# Exploring a nanobody interface with a polyhydroxyalkanoic acid system protein

The target was a polyhydroxyalkanoic acid system protein from Planctomycetia, or possibly one domain of it: MPKVSVHVAHDKQPDDALAIVQPALEKTVRDFQGRDLEVDWQDTRGTFSFKSMAFTIKGHVAIQDEAVVVDIDLPFAAMMFKEKAEKALKKNISRAFEQA

The binder began as this nanobody (VHH): QVQLVESGGGLAKPGGSLRLSCVATGTTISPHVMGWYRQAPGKDRELVAEIASSGATNYADSVKGRFTISRDDAKNAVYLQMSDLKSEDTAVYYCNIYIPSGDDDDPKVDSYWGQGTRVTVSS

Structure prediction before any mutation:
């Protein structure tokens, strides 16, 4: 199963990091014409899903003390987007922490 | 420049069938995801069906088992076979294509739309 995995360092408290990451995830979903994003947060861990371009995409986000980790499970038919999604996600999260 | 032209809409009775067509110019559809959306009066545009270059499909729950999306890359076209039509299917139907855009620093996907074709289902 192809996966997107992104790791971004941060220096924020967990609640602040969560508030920064949520909009960055939303922007990344919008950049890929995503819709119906749902995130189920349990403390500093979230499970999310959205639909994009004939695919249902699911993933996990974890806010750790010094980093944010996001994992996305891609169906094989969407493998051509793997590198673009990794770049966009990493960039949007990094920018969000830099501007916070 | 990318253009999508829908056709095949019209008047149908409940239980009837229609076949929508969408022909693209200005791009080759073969590497791209194509879709059909619809907008009923006073409602938001909603997804009906999508088809990837691999042939993978996604359907709205409201049309599963009644509508079939297909593509013919040689004709640069996507189709929507609509069966067992209901009054709730009355809408303007739009074809769309997703085309990657942006650059290495800011990758994105753009969506292009046709002008729409009207489907009316009425007894």
């Amino acid at each position: 199963m192809p996966k997107v995995s992104v790791h971004v360092a941060h220096d924020k408290q967990p609640d602040d990091a969560l508030a920064i990451v949520q909009p960055a995830l939303e922007k990344t979903v919008r950049d890929f014409q995503g819709r119906d994003l749902e995130v189920d947060w349990q403390d500093t861990r979230g499970t999310f899903s959205f639909k994009s371009m004939a695919f249902t995409i699911k993933g996990h986000v974890a806010i750790q003390d010094e980093a944010v980790v996001v994992d996305i499970d891609l169906p094989f038919a969407a493998m051509m987007f793997k590198e673009k999604a990794e770049k966009a996600l990493k960039k949007n999260i990094s920018r969000a922490f830099e501007q916070a | 420049q990318v253009q999508l032209v829908e056709s095949g809409g019209g008047l149908a009775k409940p239980g009837g069938s229609l076949r929508l067509s969408c022909v693209a110019t200005g791009t080759t559809i073969s590497p791209h995801v194509m879709g059909w959306y619809r907008q009923a009066p006073g409602k938001d545009r909603e997804l009906v069906a999508e088809i990837a270059s691999s042939g993978a499909t996604n359907y709205a729950d409201s049309v599963k088992g009644r509508f079939t999306i297909s593509r013919d890359d040689a004709k640069n076209a996507v189709y929507l076979q609509m069966s067992d039509l209901k009054s709730e299917d009355t809408a303007v139907y739009y074809c769309n294509i997703y085309i990657p855009s942006g650059d290495d620093d800011d990758p994105k996907v753009d969506s292009y739309w046709g002008q729409g074709t009207r489907v009316t289902v009425s007894s």

Residues are numbered sequentially along each chain, not by an antibody scheme. The site on the target combined helical residues (K27, D31, F32, F81, K84, K87, A88, K91), strand residues (K51, S52, F55) and loop residues (Q33, R35, M53, A54, A77). All structures and effects on binding described here were computed, not measured.

In the starting model, the binder's CDR1 and CDR2 gathered around target M53, A54 and F55, and binder E50 formed a salt bridge with target R35. CDR3 ran along target D31, F32 and Q33, held by backbone hydrogen bonds from binder V109, and reached the helix bearing target K84 and K91. Each mutant was made from, and compared with, the current lead, which at first was the starting design.

## CDR3 along the target's helices

Upon D105T+P107W, the complex was predicted to form less readily. Binder D105 had made a backbone hydrogen bond with target K91, and binder P107 had rested against target K84 and A88. The mutant could not be placed with confidence, so its contacts were unknown. Losing an acid near lysines and replacing a compact proline with tryptophan were both plausible costs.

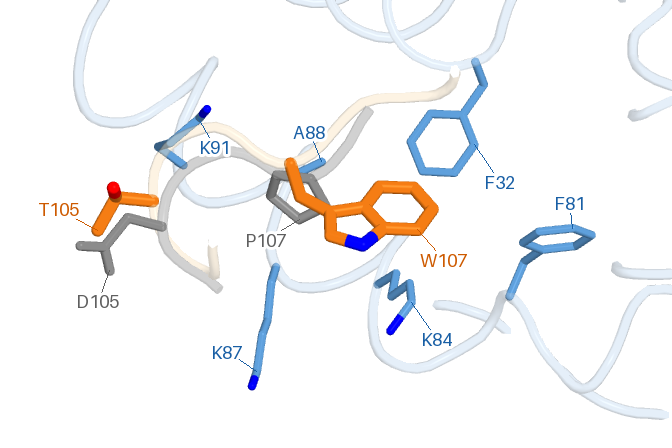
D105T+P107W is shown near target K84, A88 and K91, with old side chains gray, new ones orange and target residues blue. Throughout, dashed lines are the polar contacts of just the one model drawn; the discussion ignores those that don't recur across predictions.

Within the binder, D104G+D110N decreased the predicted affinity. The aspartates had only grazed target K87 and Q33, respectively, and neither replacement kept a steady contact. Binder E50 also lost its hydrogen bond to the backbone of target A54. That distant loss suggested a shift in how the binder sat, though neither edit could be singled out.

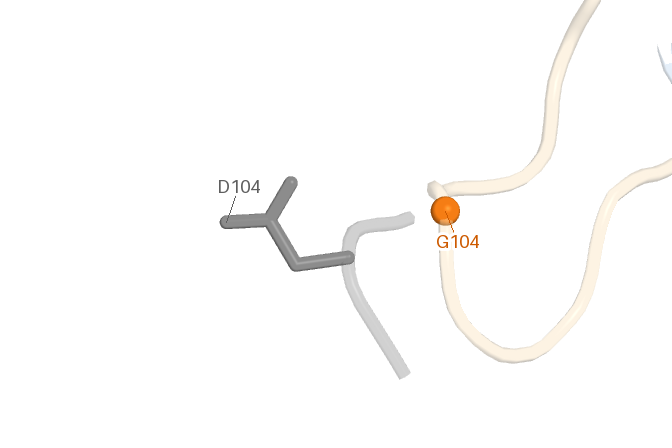
D104G is shown with the old binder laid onto the new pose and no target residue close enough to draw.

With Y98F+D110K introduced, the predicted verdict for binding was impairment. Binder Y98 had packed against target Q33 and M53, while D110 lay at the edge of Q33. No reliable pose emerged. The mutant both removed a hydroxyl and reversed a charge, and the added lysine may have been unwelcome at a site already rich in basic residues.

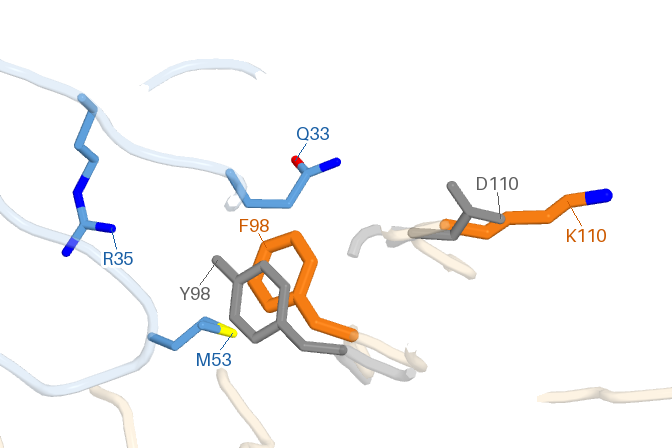
Y98F+D110K is laid onto the earlier design's pose beside target Q33, R35 and M53.

Upon P100F+S111D, the modelled complex formed far less readily. Binder P100 had brushed target F81, and binder S111 had sat against target Q33. A nearby phenylalanine can look like an invitation to add another ring, but this mutant had no dependable pose. Lost loop rigidity, crowding or the new charge could each have contributed.

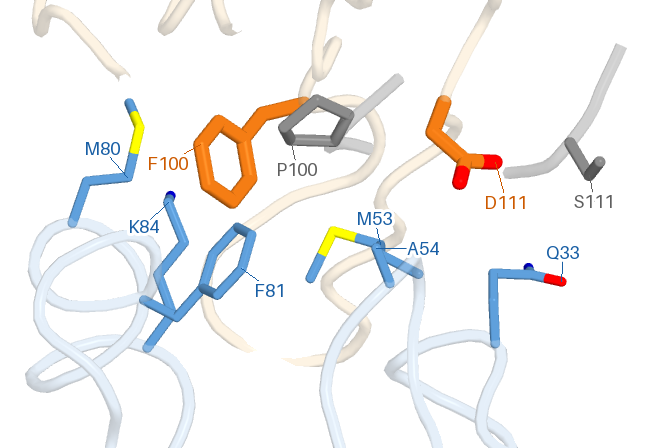
P100F+S111D is shown among target Q33, M53, F81 and K84.

Within the binder, D105P alone sharply decreased the predicted affinity and left the pose uncertain. Proline lacks an amide hydrogen and restricts the backbone, so it may have disrupted the geometry behind the hydrogen bond to target K91. It also removed a negative charge beside the lysine-rich helix, as threonine had done earlier, making charge a possible common explanation.

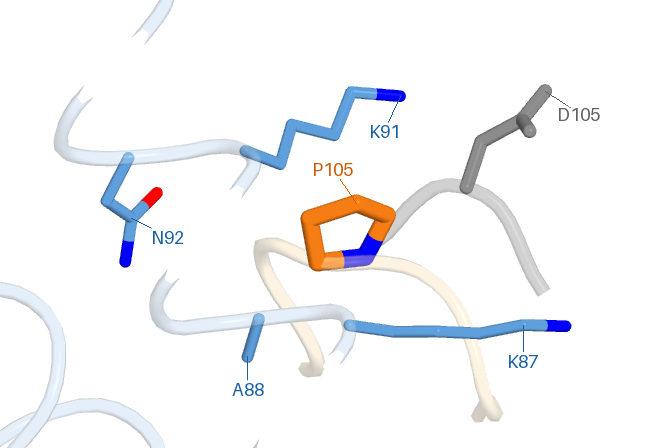
D105P is laid onto the earlier design's pose near target K87, A88, K91 and N92.

## CDR2 and the returning arm of CDR3

With I51F+K108N introduced, the predicted verdict was severe impairment. Binder I51 had made only glancing contact with target A54, whereas binder K108 had lain against target D31. The mutant's placement was unresolved. Asparagine would have offered D31 a shorter, uncharged neighbour, and phenylalanine would have added bulk at the base of CDR2, but their effects were entangled.

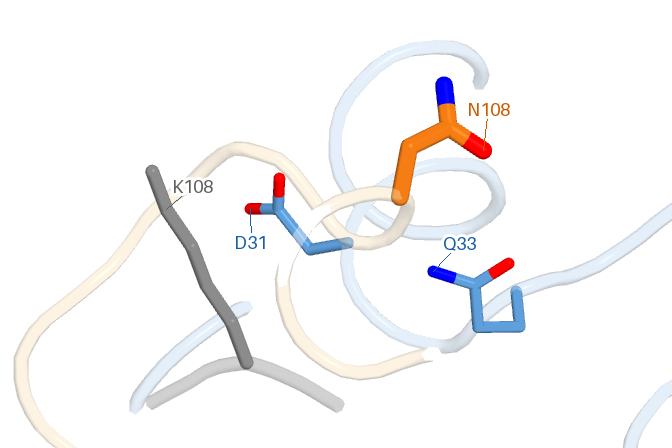
The K108N edit is laid onto the earlier design's pose next to target D31 and Q33.

Upon A52K+D110Q, the complex was predicted to form much less readily. The methyl group of binder A52 had packed against target F55, and D110 had skimmed target Q33. Again there was no trustworthy pose. A long, charged lysine seemed a poor fit for a small nonpolar contact, although the glutamine could not be cleared.

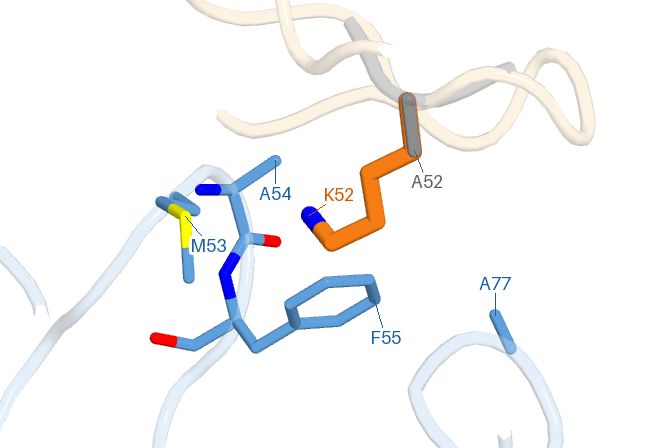
The A52K edit is laid onto the earlier design's pose near target M53, A54, F55 and A77.

Within the binder, D110F increased the predicted affinity, and this mutant became the current lead. Like the aspartate, the phenylalanine only grazed target Q33, so its own contacts did not explain the gain. The differences appeared elsewhere in CDR3: binder S101 gained a backbone hydrogen bond with target K84, and binder P107 settled against target K87. Binder D106 lost its unfavourable proximity to target D31 and formed a salt bridge with target K91.

The ring may have favoured a better arrangement of the loop. Removing the acid was not evidently sufficient, since the mutants carrying N, K or Q here had all fared worse, albeit each with a second edit.

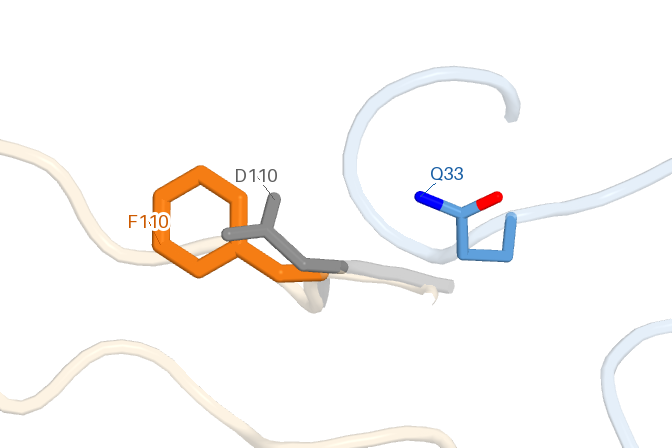
D110F is shown beside target Q33.

With D104L+P107T introduced, predicted binding was badly impaired. Binder D104 had been at the fringe of target K84 and K87, and P107 had nestled against K84, K87 and A88. The mutant yielded no convincing pose. Both mutants that replaced P107 had now lost ground, consistent with its ring shaping the loop, although neither isolated that position.

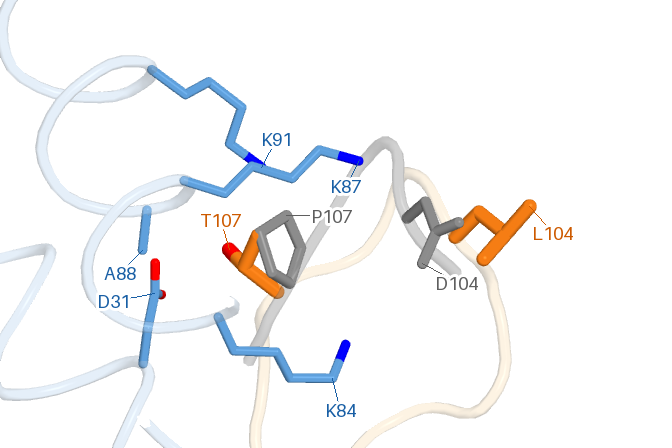
D104L+P107T is shown near target D31, K84, K87, A88 and K91.

## Around target R35, K51 and Q33

Upon N58D+S111P, the complex was predicted to form far more readily, and this mutant became the current lead. Binder N58 had only skirted target R35, M53 and A54. Aspartate, similar in size but negatively charged, formed salt bridges with target R35 and K51 and packed against A54. Binder P111 pressed against target Q33, which the serine had merely brushed in the preceding lead.

CDR3 also shifted: binder D104 gained a backbone hydrogen bond with target K87, and D105 formed a salt bridge with the same lysine. In exchange, binder P100 lost its packing against target F81, S101 lost its bond to K84, and binder K108 came close to the like-charged target K27. The salt bridges at D58 offered an attractive explanation, but proline may also have steadied the loop, so the credit belonged to the pair.

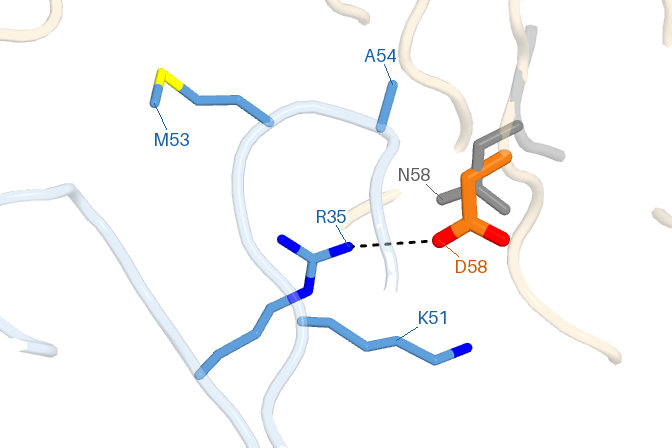
The N58D edit is shown with target R35, K51, M53 and A54.

Within the binder, S53D+Y98S greatly decreased the predicted affinity. Binder S53 had lightly touched target M80, and the aspartate found no stable partner. At binder position 98, serine still met target M53 but no longer reached Q33. The missing ring plausibly left a gap, while a charge near methionine may have added a separate cost.

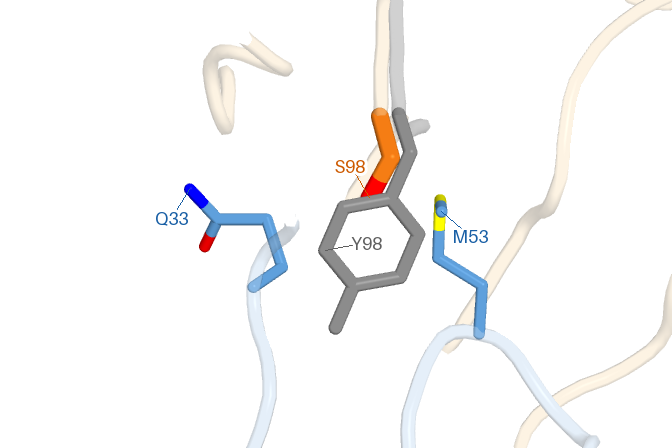
The Y98S edit is shown with target Q33 and M53.

With Y98F introduced alone, the predicted verdict was essentially no change, and the current lead was kept. Phenylalanine packed against target Q33 and M53 just as tyrosine had, suggesting that the ring mattered more than its hydroxyl. This also cast suspicion on D110K in the earlier Y98F+D110K mutant, although that comparison involved a different lead.

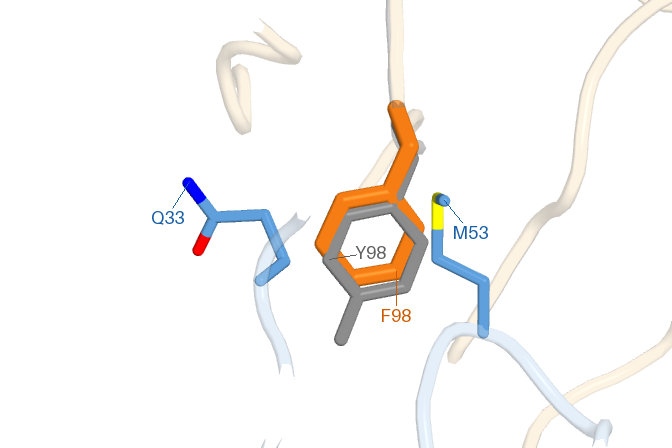
Y98F is shown with target Q33 and M53.

Upon D58W+K108D, the modelled complex formed far less readily, with no credible pose. Tryptophan could not have reproduced the salt bridges from binder D58 to target R35 and K51. Binder K108 had been near target K27 but packed against D31, so reversing its charge risked exchanging one repulsion for another. Either edit could have been responsible.

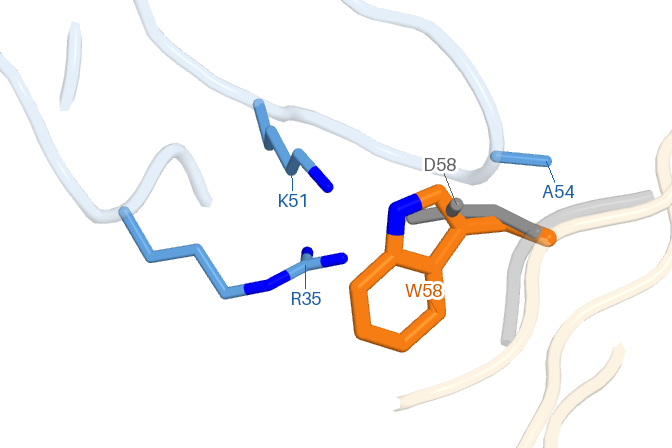
The D58W edit is laid onto the earlier design's pose near target R35, K51 and A54.

Within the binder, D104E+P111Y caused a large drop in predicted affinity. D104 had made a backbone hydrogen bond with target K87, and P111 had rested on target Q33. The new arrangement could not be established. Glutamate preserved the charge while lengthening the side chain, and tyrosine traded a rigid backbone for bulk, so shape seemed a likelier cause than net charge.

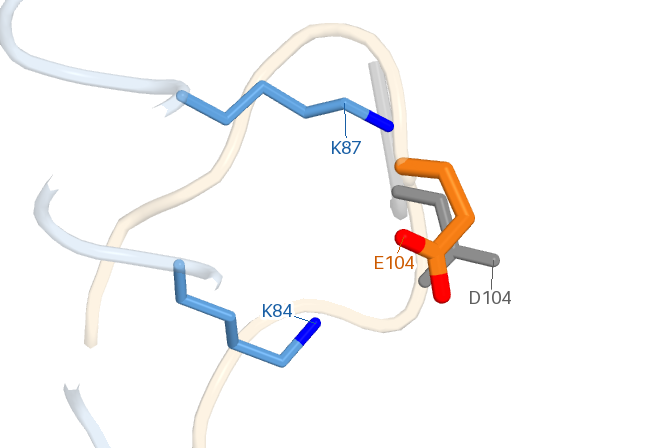
The D104E edit is shown near target K84 and K87.

## The target's M53–F55 turn

With V33S+A56T introduced, the predicted verdict was improvement, and this mutant became the current lead. Binder V33 had simply packed against target M53. Serine kept that contact and added a hydrogen bond to the methionine's backbone, which valine's side chain cannot do. Binder A56 had only grazed target A54 and F55, whereas the larger threonine packed against F55. Both edits made chemical sense, but neither was tested separately.

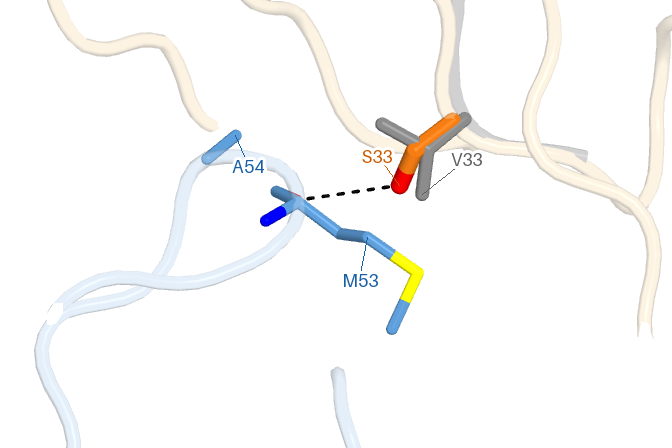
The V33S edit is shown with target M53 and A54.

Upon I51F alone, the complex was predicted to form less readily. Both side chains made only marginal contact with target A54, so the contacts did not explain the loss. This position usually points into the nanobody's core, where a larger ring may have disturbed CDR2. The edit might therefore have contributed to the earlier decline with I51F+K108N.

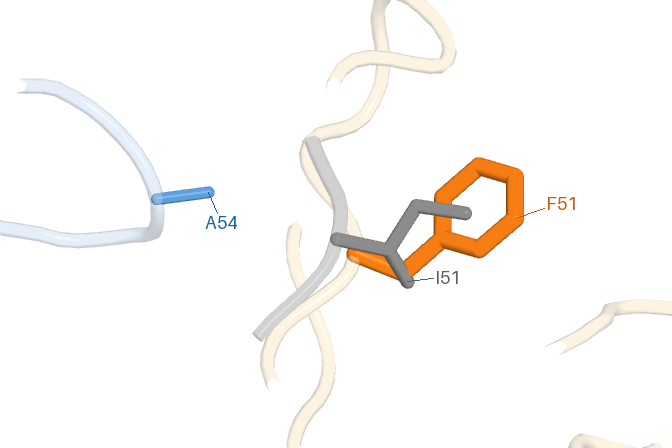
I51F is shown beside target A54.

Within the binder, Y98N+S101D decreased the predicted affinity. Like serine before it, asparagine at position 98 kept contact with target M53 but lost Q33. Binder S101 had grazed target K84, yet the aspartate formed no lasting contact. Binder P100 regained packing against target F81, but binder D106 moved near the like-charged target D31, and binder S33 lost its hydrogen bond to M53. The pattern again suggested a role for the ring at 98, without excluding a cost from S101D.

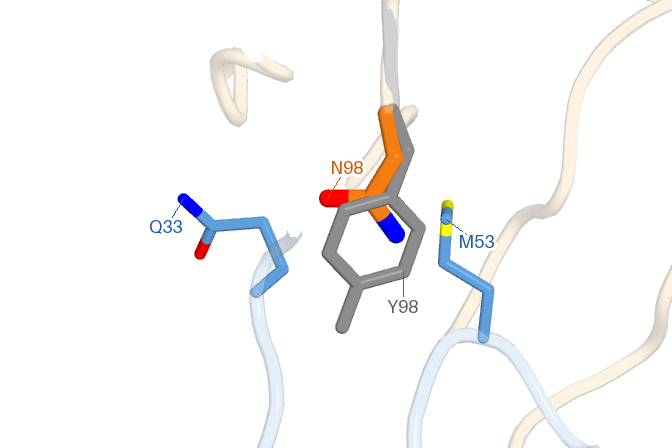
The Y98N edit is shown with target Q33 and M53.

## The interface as a whole

The best design carried V33S+A56T+N58D+D110F+S111P. Its interface was modelled with confidence, and its predicted binding was far better than that of the starting nanobody.

Its sequence was: QVQLVESGGGLAKPGGSLRLSCVATGTTISPHSMGWYRQAPGKDRELVAEIASSGTTDYADSVKGRFTISRDDAKNAVYLQMSDLKSEDTAVYYCNIYIPSGDDDDPKVFPYWGQGTRVTVSS

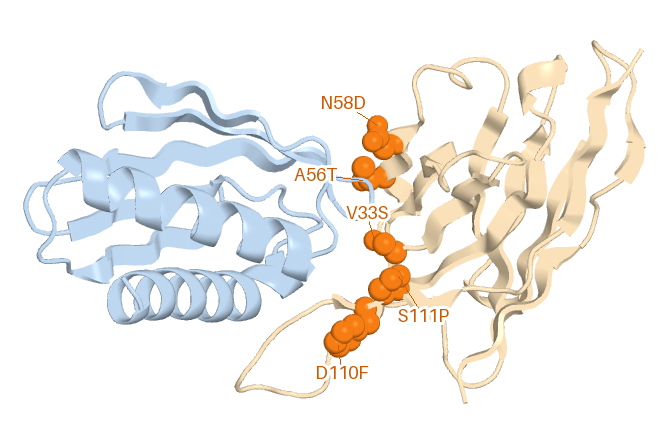
The whole final complex is shown with the target pale blue, the binder pale orange and the side chains that differ from the start as orange spheres.

The predictions favoured acidic side chains facing the target's basic patches: binder E50 and D58 at target R35, with D58 also reaching K51, and binder D105 and D106 at target K87 and K91. Around target M53 and F55, they favoured small side chains that could pack or hydrogen bond, as binder S33, A52 and T56 did. Target Q33 and M53 were best met by an aromatic ring at binder position 98, either tyrosine or phenylalanine. Binder V109 held the target's D31–Q33 stretch, although it was never varied. The preferred CDR3 also had phenylalanine at 110 and prolines at 100, 107 and 111, probably in part for loop shape.

The clearest edits to avoid were proline at binder position 105 and phenylalanine at 51. On the weaker evidence of paired edits, the predictions also disfavoured lysine at 52 or 110, small polar residues at 98, and replacing D58, D104, K108 or the CDR3 prolines.